# Fitting a nanobody to a viral helix-turn-helix protein

The site posed a problem of mixed chemistry. Across its helices, strands and loops, nonpolar side chains lay among acids, bases and amides, so a binder had to cover greasy surface without leaving buried polar groups unpaired. The target was a DNA-binding, helix-turn-helix domain protein from a viral metagenome, possibly one domain of a larger chain.

Target sequence: MQTVKYDTSETGWRTILKDYAADLLEKFILEWRLEGKTFEMNSGEAFRYESKQLEEQDRTISRASIIFALNDMVDMGLLAYRDKTGKGGHHRVYSLAMTPLQLEVYVVTNILQRVRDTWPDVYQKVVEVVQ

Starting nanobody (VHH): QVQLVESGGGLVQAGGSLRLSCTASGRTSSIFNMAWFRQAPGKEREFLATVFLALGDTYYMDSVKGRFTISRDKGKNTVYLQMDSLKPEDTAVYYCTAMRGGFGKYDYWGQGTQVTVSS

Predicted complex (target, then binder):
Amino acid sequence: MQTVKYDTSETGWRTILKDYAADLLEKFILEWRLEGKTFEMNSGEAFRYESKQLEEQDRTISRASIIFALNDMVDMGLLAYRDKTGKGGHHRVYSLAMTPLQLEVYVVTNILQRVRDTWPDVYQKVVEVVQ
Amino acid sequence: QVQLVESGGGLVQAGGSLRLSCTASGRTSSIFNMAWFRQAPGKEREFLATVFLALGDTYYMDSVKGRFTISRDKGKNTVYLQMDSLKPEDTAVYYCTAMRGGFGKYDYWGQGTQVTVSS
């Protein structure tokens, strides 16, 4: 299982996710904030959403890439899924596995822990200064 | 390595309650959060709730919100799932899992404990 790779040339969720995965996560966050409740998508809905986003850039994406991105975010604990029975049998329906605020705390905590583990003495001195 | 052991499953009548426990051992200082999943026969494993160990805050899926409460005993590295107002559809094997910091994934799983809710 690969560790997350930081891309310091990016901002926001693209710092730790591929662009199409970040787009999907941001969709879940946006809908949560707009509706004040859990927003759900299956892989087909996610695929149609992201395909439309990429179309403006003359890009395409496979359904398989979307499914991998969703499930990778489940493995990271950013998303969860449940079974839904409906037209076409069983399928996964995805939603956030924490609130948007908890997601922000999750990211910040993981970054700070990595910095602390890499340079513990320097980290301690920096924390004292920033106070 | 982290090892997780669940307990507290059993048979209970609808409307009843059970309390599940999950005790972590090994390199527990690396754990970022602990969570409960369940898997009913013929269904995929379903996320239910998590507790984040740094701040102690929690998150619940809508299917269990208001009926289930996740909590922890910091001194014993133990997480609980209090399940109230149980329904037959809550029948499943319940799994405890943990995620390490540093953008880990759910890599540590208990063996599961059976919960059966009779009508």
């Amino acid at each position: 299982m690969q560790t997350v790779k930081y891309d310091t040339s990016e901002t926001g969720w693209r710092t730790i996710l591929k662009d199409y995965a970040a787009d999907l996560l941001e969709k879940f966050i946006l809908e949560w904030r707009l509706e004040g409740k859990t927003f759900e998508m299956n892989s087909g809905e996610a695929f149609r959403y992201e395909s439309k986003q990429l179309e403006e850039q003359d890009r395409t994406i496979s359904r398989a890439s979307i499914i991998f991105a969703l499930n990778d975010m489940v493995d990271m604990g950013l998303l969860a899924y449940r079974d839904k029975t409906g037209k076409g049998g069983h399928h996964r329906v995805y939603s956030l596995a924490m609130t948007p605020l908890q997601l922000e705390v999750y990211v910040v905590t993981n970054i700070l822990q990595r910095v602390r583990d890499t340079w513990p003495d320097v980290y301690q001195k920096v924390v004292e200064v920033v106070q | 390595q982290v090892q997780l052991v669940e307990s507290g499953g059993g048979l209970v009548q609808a409307g009843g309650s059970l309390r599940l426990s999950c005790t972590a051992s090994g390199r527990t200082s690396s754990i970022f959060n602990m969570a409960w999943f369940r898997q009913a026969p013929g269904k995929e494993r379903e996320f239910l709730a998590t507790v984040f160990l740094a701040l102690g805050d929690t998150y619940y899926m809508d299917s269990v919100k208001g009926r289930f409460t996740i909590s922890r005993d910091k001194g014993k590295n133990t997480v609980y799932l209090q399940m109230d107002s149980l329904k037959p559809e809550d029948t499943a094997v319940y799994y405890c899992t943990a995620m390490r910091g540093g953008f880990g994934k759910y890599d540590y799983w208990g063996q599961g404990t059976q919960v059966t809710v009779s009508s």

Every structure and every effect on binding described here was a computed prediction, not a measurement. Residues were numbered sequentially along each chain, without an antibody numbering scheme. Each mutant was built from, and compared with, the reference: the best design up to that point. All changes were in the binder.

## T50L and D107N

T50L with D107N greatly reduced predicted binding. The binder's Thr50, in CDR2, had only grazed target Ala97, and its Asp107, in CDR3, had no steady partner. The mutant could not be placed reliably on the target. Leucine added bulk and asparagine removed a charge, but the sparse original contacts did not explain the loss.

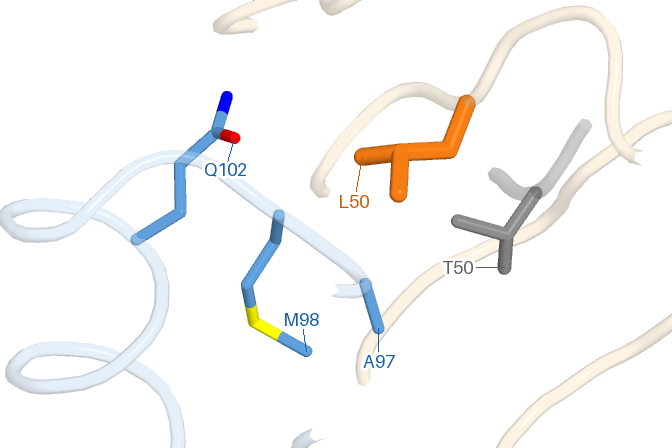
T50L near target Ala97, Met98 and Gln102, with the old side chain gray, the new one orange and target residues blue. These views use one predicted model apiece and draw its polar contacts as dashes; some don't hold up in repeat predictions, and the text doesn't count them.

## F52L and D57F

The CDR2 pair F52L and D57F gave a poorer predicted binder. The binder's Phe52 had packed against target Met98 and Gln102, while its Asp57 hydrogen-bonded to the same glutamine. No dependable pose emerged. Phenylalanine at 57 could not make that bond, although the cost could not be assigned to either change alone.

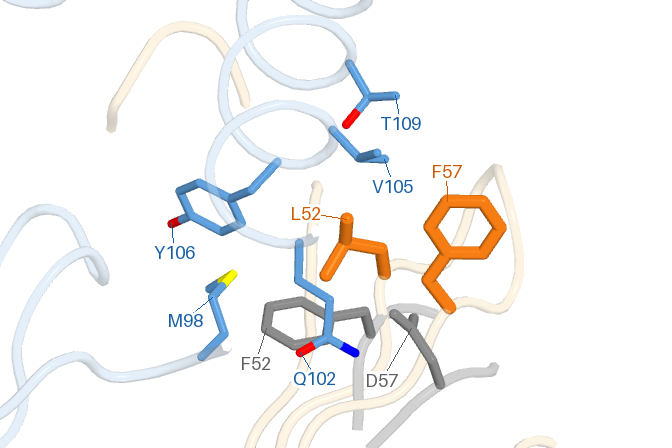
F52L and D57F with target Met98, Gln102, Val105, Tyr106 and Thr109.

## A54E and K105Y

With A54E and K105Y, predicted binding improved greatly. The binder's Lys105, in CDR3, had formed a salt bridge with target Asp72 and lain against Asp75 and Met76. Tyrosine kept all three neighbors, hydrogen-bonded to Asp72 and reached target Gln2 and Val4. The binder's Tyr106 also gained packing on target Gly77.

A broad ring with a polar tip plausibly suited this partly nonpolar, partly acidic patch. Position 54 in CDR2 made no steady contact before or after, though its contribution was not isolated. Both changes entered the reference.

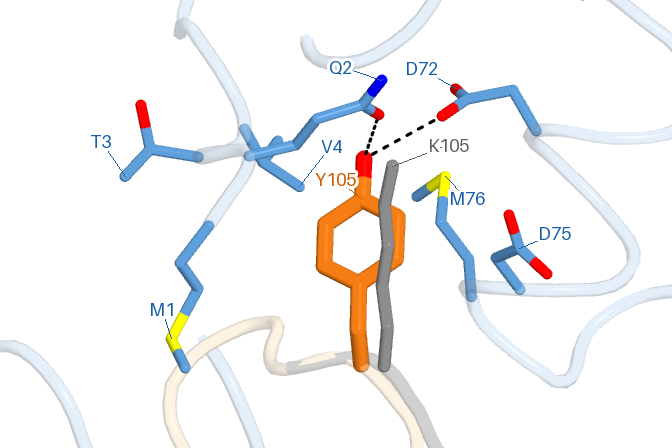
K105Y among target Gln2, Val4, Asp72, Asp75 and Met76.

## F52L and D57L

F52L combined with D57L was a much poorer predicted binder, and its placement was uncertain. The changes replaced the binder's ring against target Met98 and Gln102, along with the carboxylate bonded to Gln102. An aliphatic residue at 57 thus did no more than an aromatic one to make this pairing work.

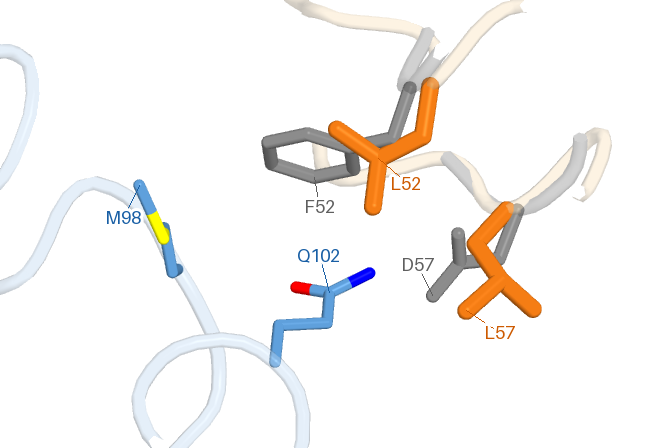
F52L and D57L, overlaid on the reference pose, near target Met98 and Gln102.

## D57F and G101P

The modelled interface deteriorated sharply with D57F and G101P. The binder's Asp57 had still been bonded to target Gln102, and its Gly101, in CDR3, had brushed target Asn110 and Gln113. No trustworthy pose remained. Proline restricts the backbone and may have distorted the loop, but the loss of the aspartate was an equally open explanation.

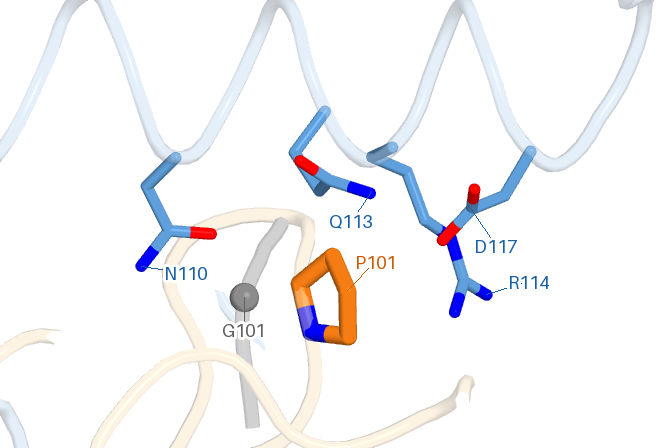
G101P beside target Asn110, Gln113, Arg114 and Asp117.

## F32V and G102N

F32V and G102N reduced predicted binding by a wide margin, leaving no clear binding mode. The binder's Phe32, in CDR1, had rested on target Tyr106 and Thr109, and the backbone of its Gly102 had hydrogen-bonded to target Asn110. Valine offered less surface to that helix, while a side chain at 102 may have hindered the backbone's close approach.

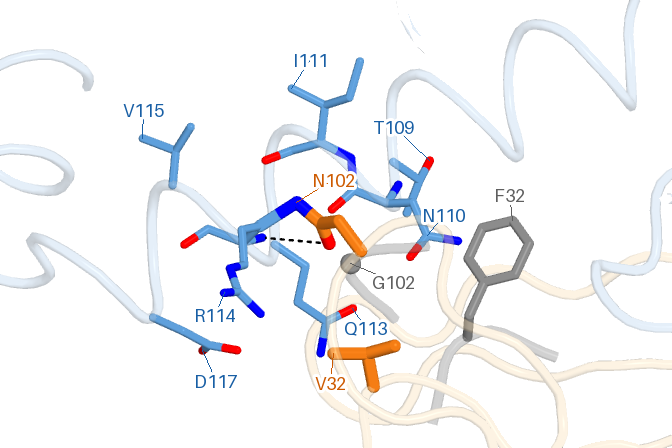
G102N and F32V with target Thr109, Asn110, Gln113 and Arg114.

## F103L and Y105I

F103L with Y105I made a far poorer predicted binder. The binder's Phe103 had occupied a largely nonpolar pocket formed by target Val4, Tyr6, Ile16, Tyr106, Val107, Asn110 and Ile111, with a backbone bond to Asn110. Its Tyr105 had covered the patch around target Asp72. The mutant found no reliable pose, suggesting that smaller hydrophobic groups could not replace both rings at once.

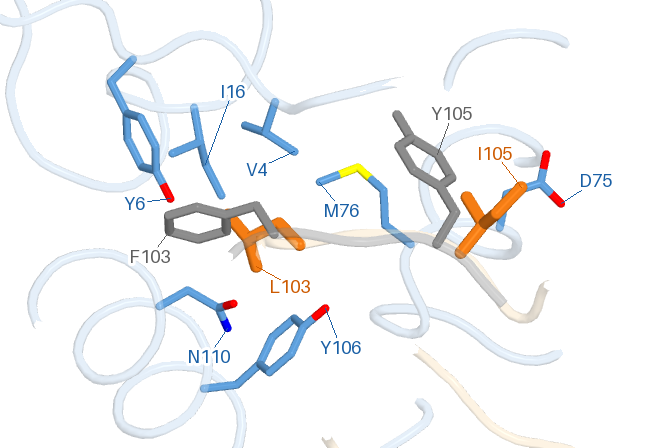
F103L and Y105I with target Val4, Tyr6, Ile16, Asp75, Met76, Tyr106 and Asn110.

## I31L and R100E

Predicted binding improved with I31L and R100E. Neither isoleucine nor leucine at binder position 31, in CDR1, held a steady contact, and both arginine and glutamate at 100, in CDR3, only skimmed target Asn110. The contacts did not explain the gain, and an effect on loop shape or overall charge was only conjecture. Both changes were carried forward.

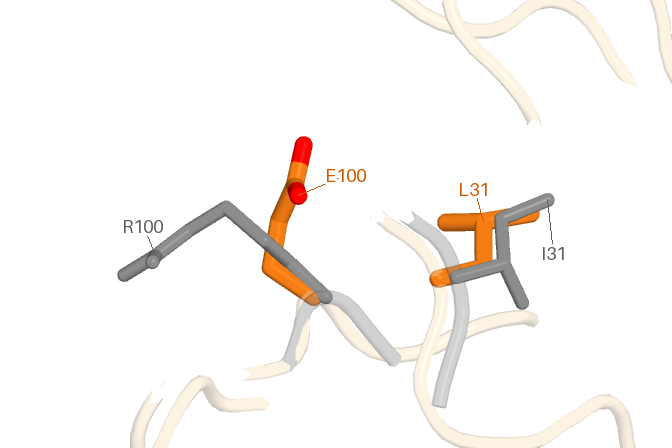
R100E and I31L, with no target residue near enough to be drawn.

## F52V and F103I

For F52V and F103I, predicted binding was reduced. The binder's Val52 gave up the packing on target Met98 and Gln102 and just reached target Tyr106. Its Ile103 stayed in the pocket, kept the backbone bond to Asn110 and touched Tyr6, but lost target Ile16 and Tyr106, which suggested a less complete fit.

Elsewhere, the binder's Asp57 and Thr58 lost their bonds to Gln102, and its Phe47 left target Ala97. New CDR1 contacts, from Leu31 to target Gln113 and from Phe32 to Asn110 and Gln113, apparently did not compensate.

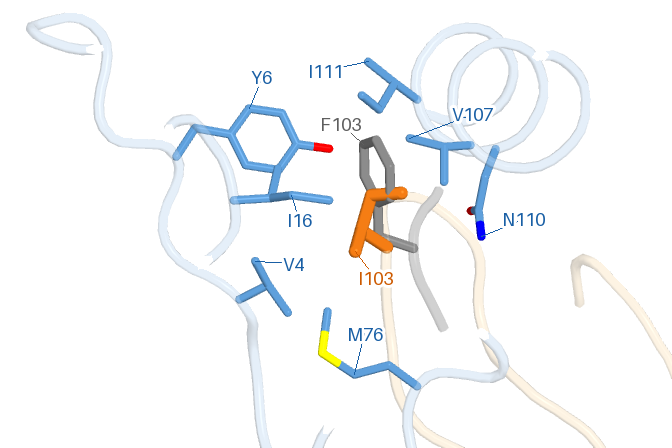
F103I among target Val4, Tyr6, Ile16, Met76, Val107, Asn110 and Ile111.

## L55I and G102D

L55I and G102D caused the modelled interface to deteriorate severely, with no credible pose. The binder's Leu55, in CDR2, had packed on target Val105, and its Gly102 backbone had bonded to target Asn110 and Arg114. Aspartate might have been expected to pair with that arginine, but room for the backbone may have mattered more. The branching change at 55 could also have contributed.

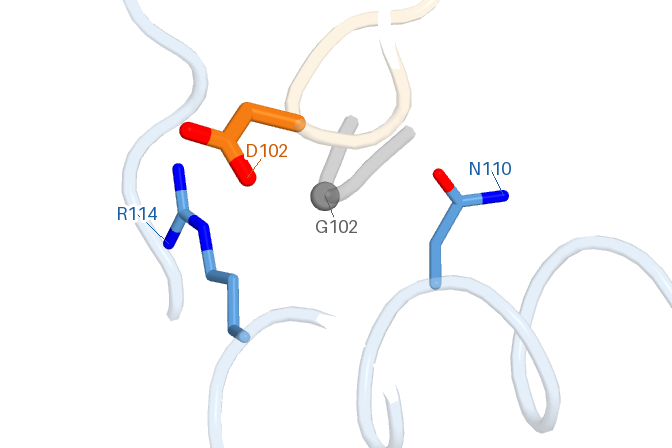
G102D, overlaid on the reference pose, beside target Asn110 and Arg114.

## G102E and F103D

Predicted binding was heavily reduced by G102E and F103D, and the complex became ill-defined. These changes put adjacent acids where the binder's glycine had bonded to target Asn110 and Arg114 and its phenylalanine had filled the pocket. Burying a carboxylate among valines and isoleucines was probably costly, since they could not replace its bonds to water.

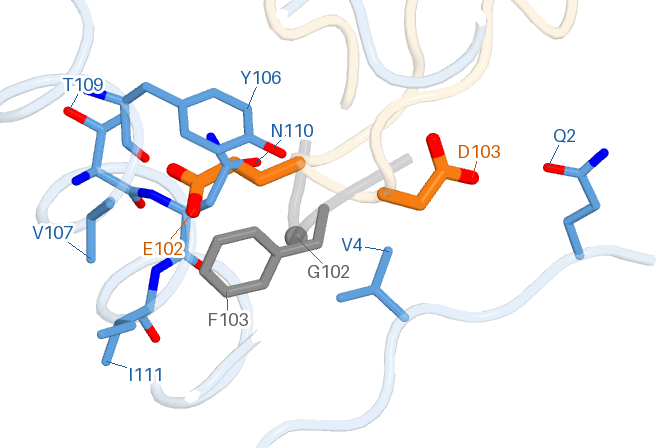
F103D and G102E, overlaid on the reference pose, with target Val4, Tyr106, Val107, Asn110 and Ile111.

## G101N and F103G

The G101N and F103G mutant was a much poorer predicted binder. The pose shifted, neither new residue held a steady contact, and the binder's Met99 came away from target Met76. Since Gly101 had contributed only glancing contacts, removal of the pocket-filling ring at 103 seemed the likelier cause.

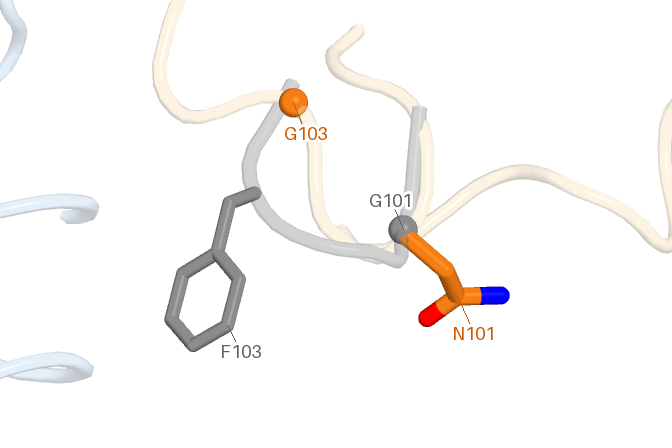
F103G and G101N, with the old binder overlaid on the new pose and no target residue close enough to show.

## F52L and G101K

F52L together with G101K produced a better predicted binder. Where glycine had hardly touched the target, the binder's Lys101 lay along target Gln113 and Arg114, made a backbone hydrogen bond to Arg114 and formed a salt bridge with Asp117. Its long, positively tipped chain appeared to suit this stretch despite the like charge of nearby target Arg116.

The binder's Leu52 traded target Met98 and Gln102 for Tyr106. Its Phe32 gained packing on target Asn110 and Gln113, and its Glu44 on Arg92. Meanwhile, binder Asp57 and Thr58 lost their bonds to Gln102, and Tyr59 left target Trp32. Leucine at 52 was therefore acceptable in this setting, and the Gln102 bonds were dispensable. Both changes joined the reference.

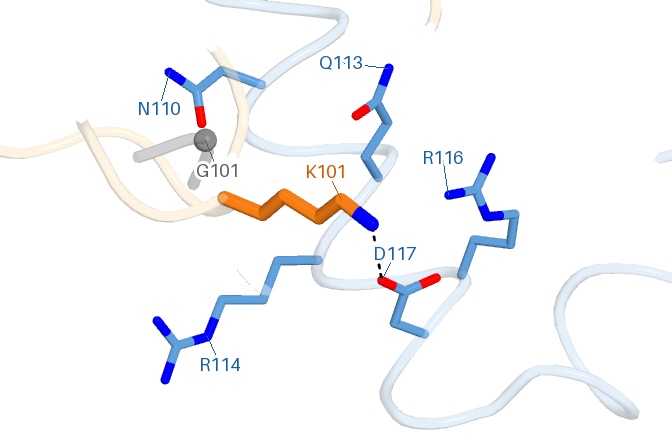
G101K with target Asn110, Gln113, Arg114, Arg116 and Asp117.

## F32K and Y105F

F32K and Y105F steeply reduced predicted binding, and no pose could be trusted. The binder's Phe32 had spanned target Tyr106, Thr109, Asn110 and Gln113, while its Tyr105 had hydrogen-bonded to target Gln2 and Asp72. The mutant put a charge in place of one ring and removed the hydroxyl from the other. Either could have been responsible.

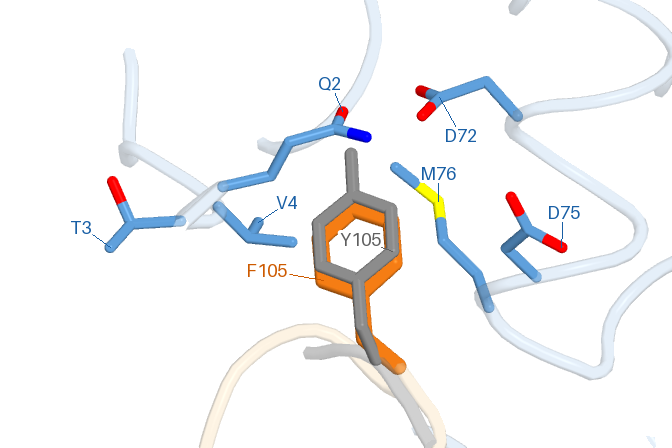
Y105F, overlaid on the reference pose, near target Gln2, Thr3, Val4, Asp72, Asp75 and Met76.

## G104D and Y105P

With G104D and Y105P, the modelled interface deteriorated drastically and lacked a settled pose. The binder's Gly104 had lightly touched target Val4, Asp75 and Met76, so aspartate there risked crowding and repulsion from Asp75. Proline at 105 could supply neither the tyrosine's broad packing nor its hydrogen bonds.

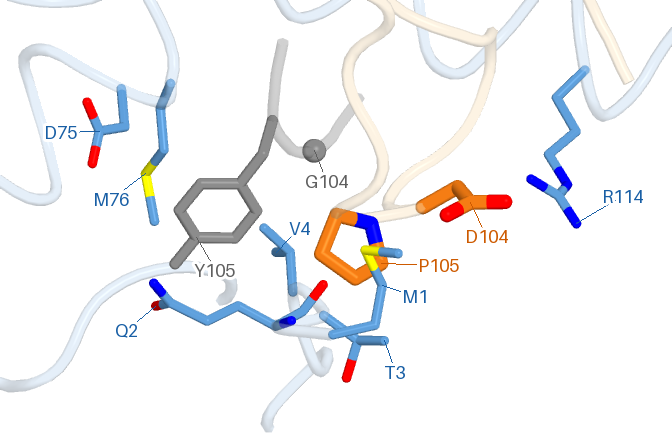
Y105P and G104D, overlaid on the reference pose, near target Gln2, Val4, Asp75 and Met76.

## L52I and G102S

L52I with G102S was a far poorer predicted binder. The binder's residue 52 switched from target Tyr106 to Gln102, and its Leu55 lost target Thr109. Ser102 no longer made glycine's backbone bonds to target Asn110 and only grazed Asn110, Gln113, Arg114 and Asp117. This suggested that even a small side chain disturbed the fit, although the change at 52 may have shared the cost.

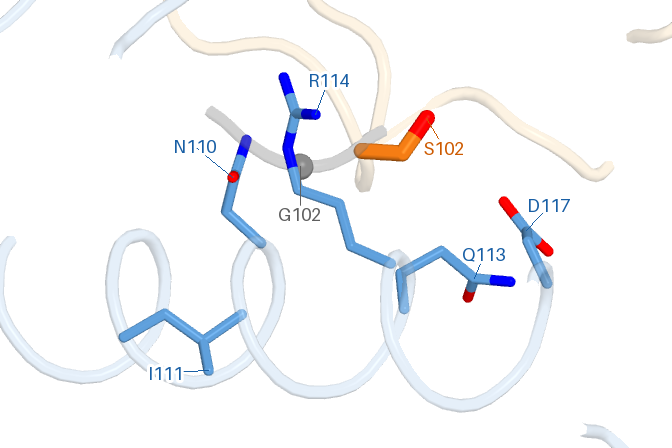
G102S beside target Asn110, Ile111, Gln113, Arg114 and Asp117.

## The final design

The best design carried I31L, F52L, A54E, R100E, G101K and K105Y. It was a far better predicted binder than the start, with a confidently modelled interface.

Final sequence: QVQLVESGGGLVQAGGSLRLSCTASGRTSSLFNMAWFRQAPGKEREFLATVLLELGDTYYMDSVKGRFTISRDKGKNTVYLQMDSLKPEDTAVYYCTAMEKGFGYYDYWGQGTQVTVSS

The binder's Glu54, initially without a partner, now hydrogen-bonded to target Gln113 and formed a salt bridge with Arg116.

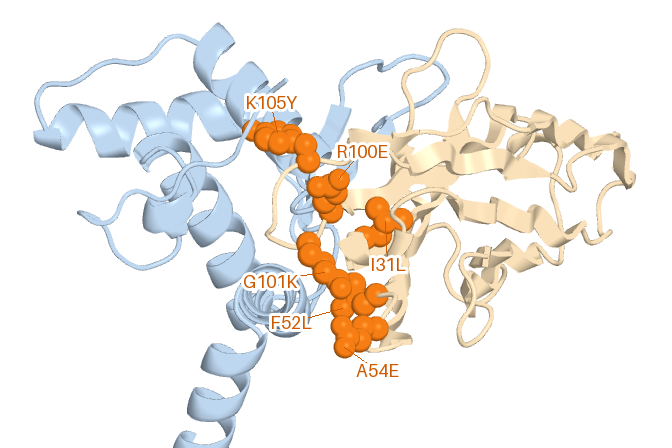
The whole final complex, with the target pale blue, the binder pale orange and side chains that differ from the start shown as orange spheres.

## What the predictions favored at this target

Because changes came in pairs, preferences at single positions remained inferences. CDR3 carried the core of the interface. The predictions favored lysine at binder position 101 to reach target Asp117, glycine at 102 for backbone bonding to target Asn110, and phenylalanine at 103 to fill the nonpolar pocket. At 105 they favored tyrosine, which combined packing with hydrogen bonds to target Gln2 and Asp72.

Around that core, the favored binder had an aromatic residue at 32 and leucines at 52 and 55 against the target helix bearing Tyr106 and Thr109, plus an acid at 54 facing Arg116. Its framework added salt bridges from Lys43 to target Asp83 and from Glu44 to target Arg92, though neither position was varied.

The predictions argued against any tested side chain at binder position 102, smaller or charged residues at 32 and 103, proline at 101 or 105, and an acid at 104. Hydrophobic replacements for the binder's Asp57 also appeared only in poorer predicted binders, even though its bond to target Gln102 was not required.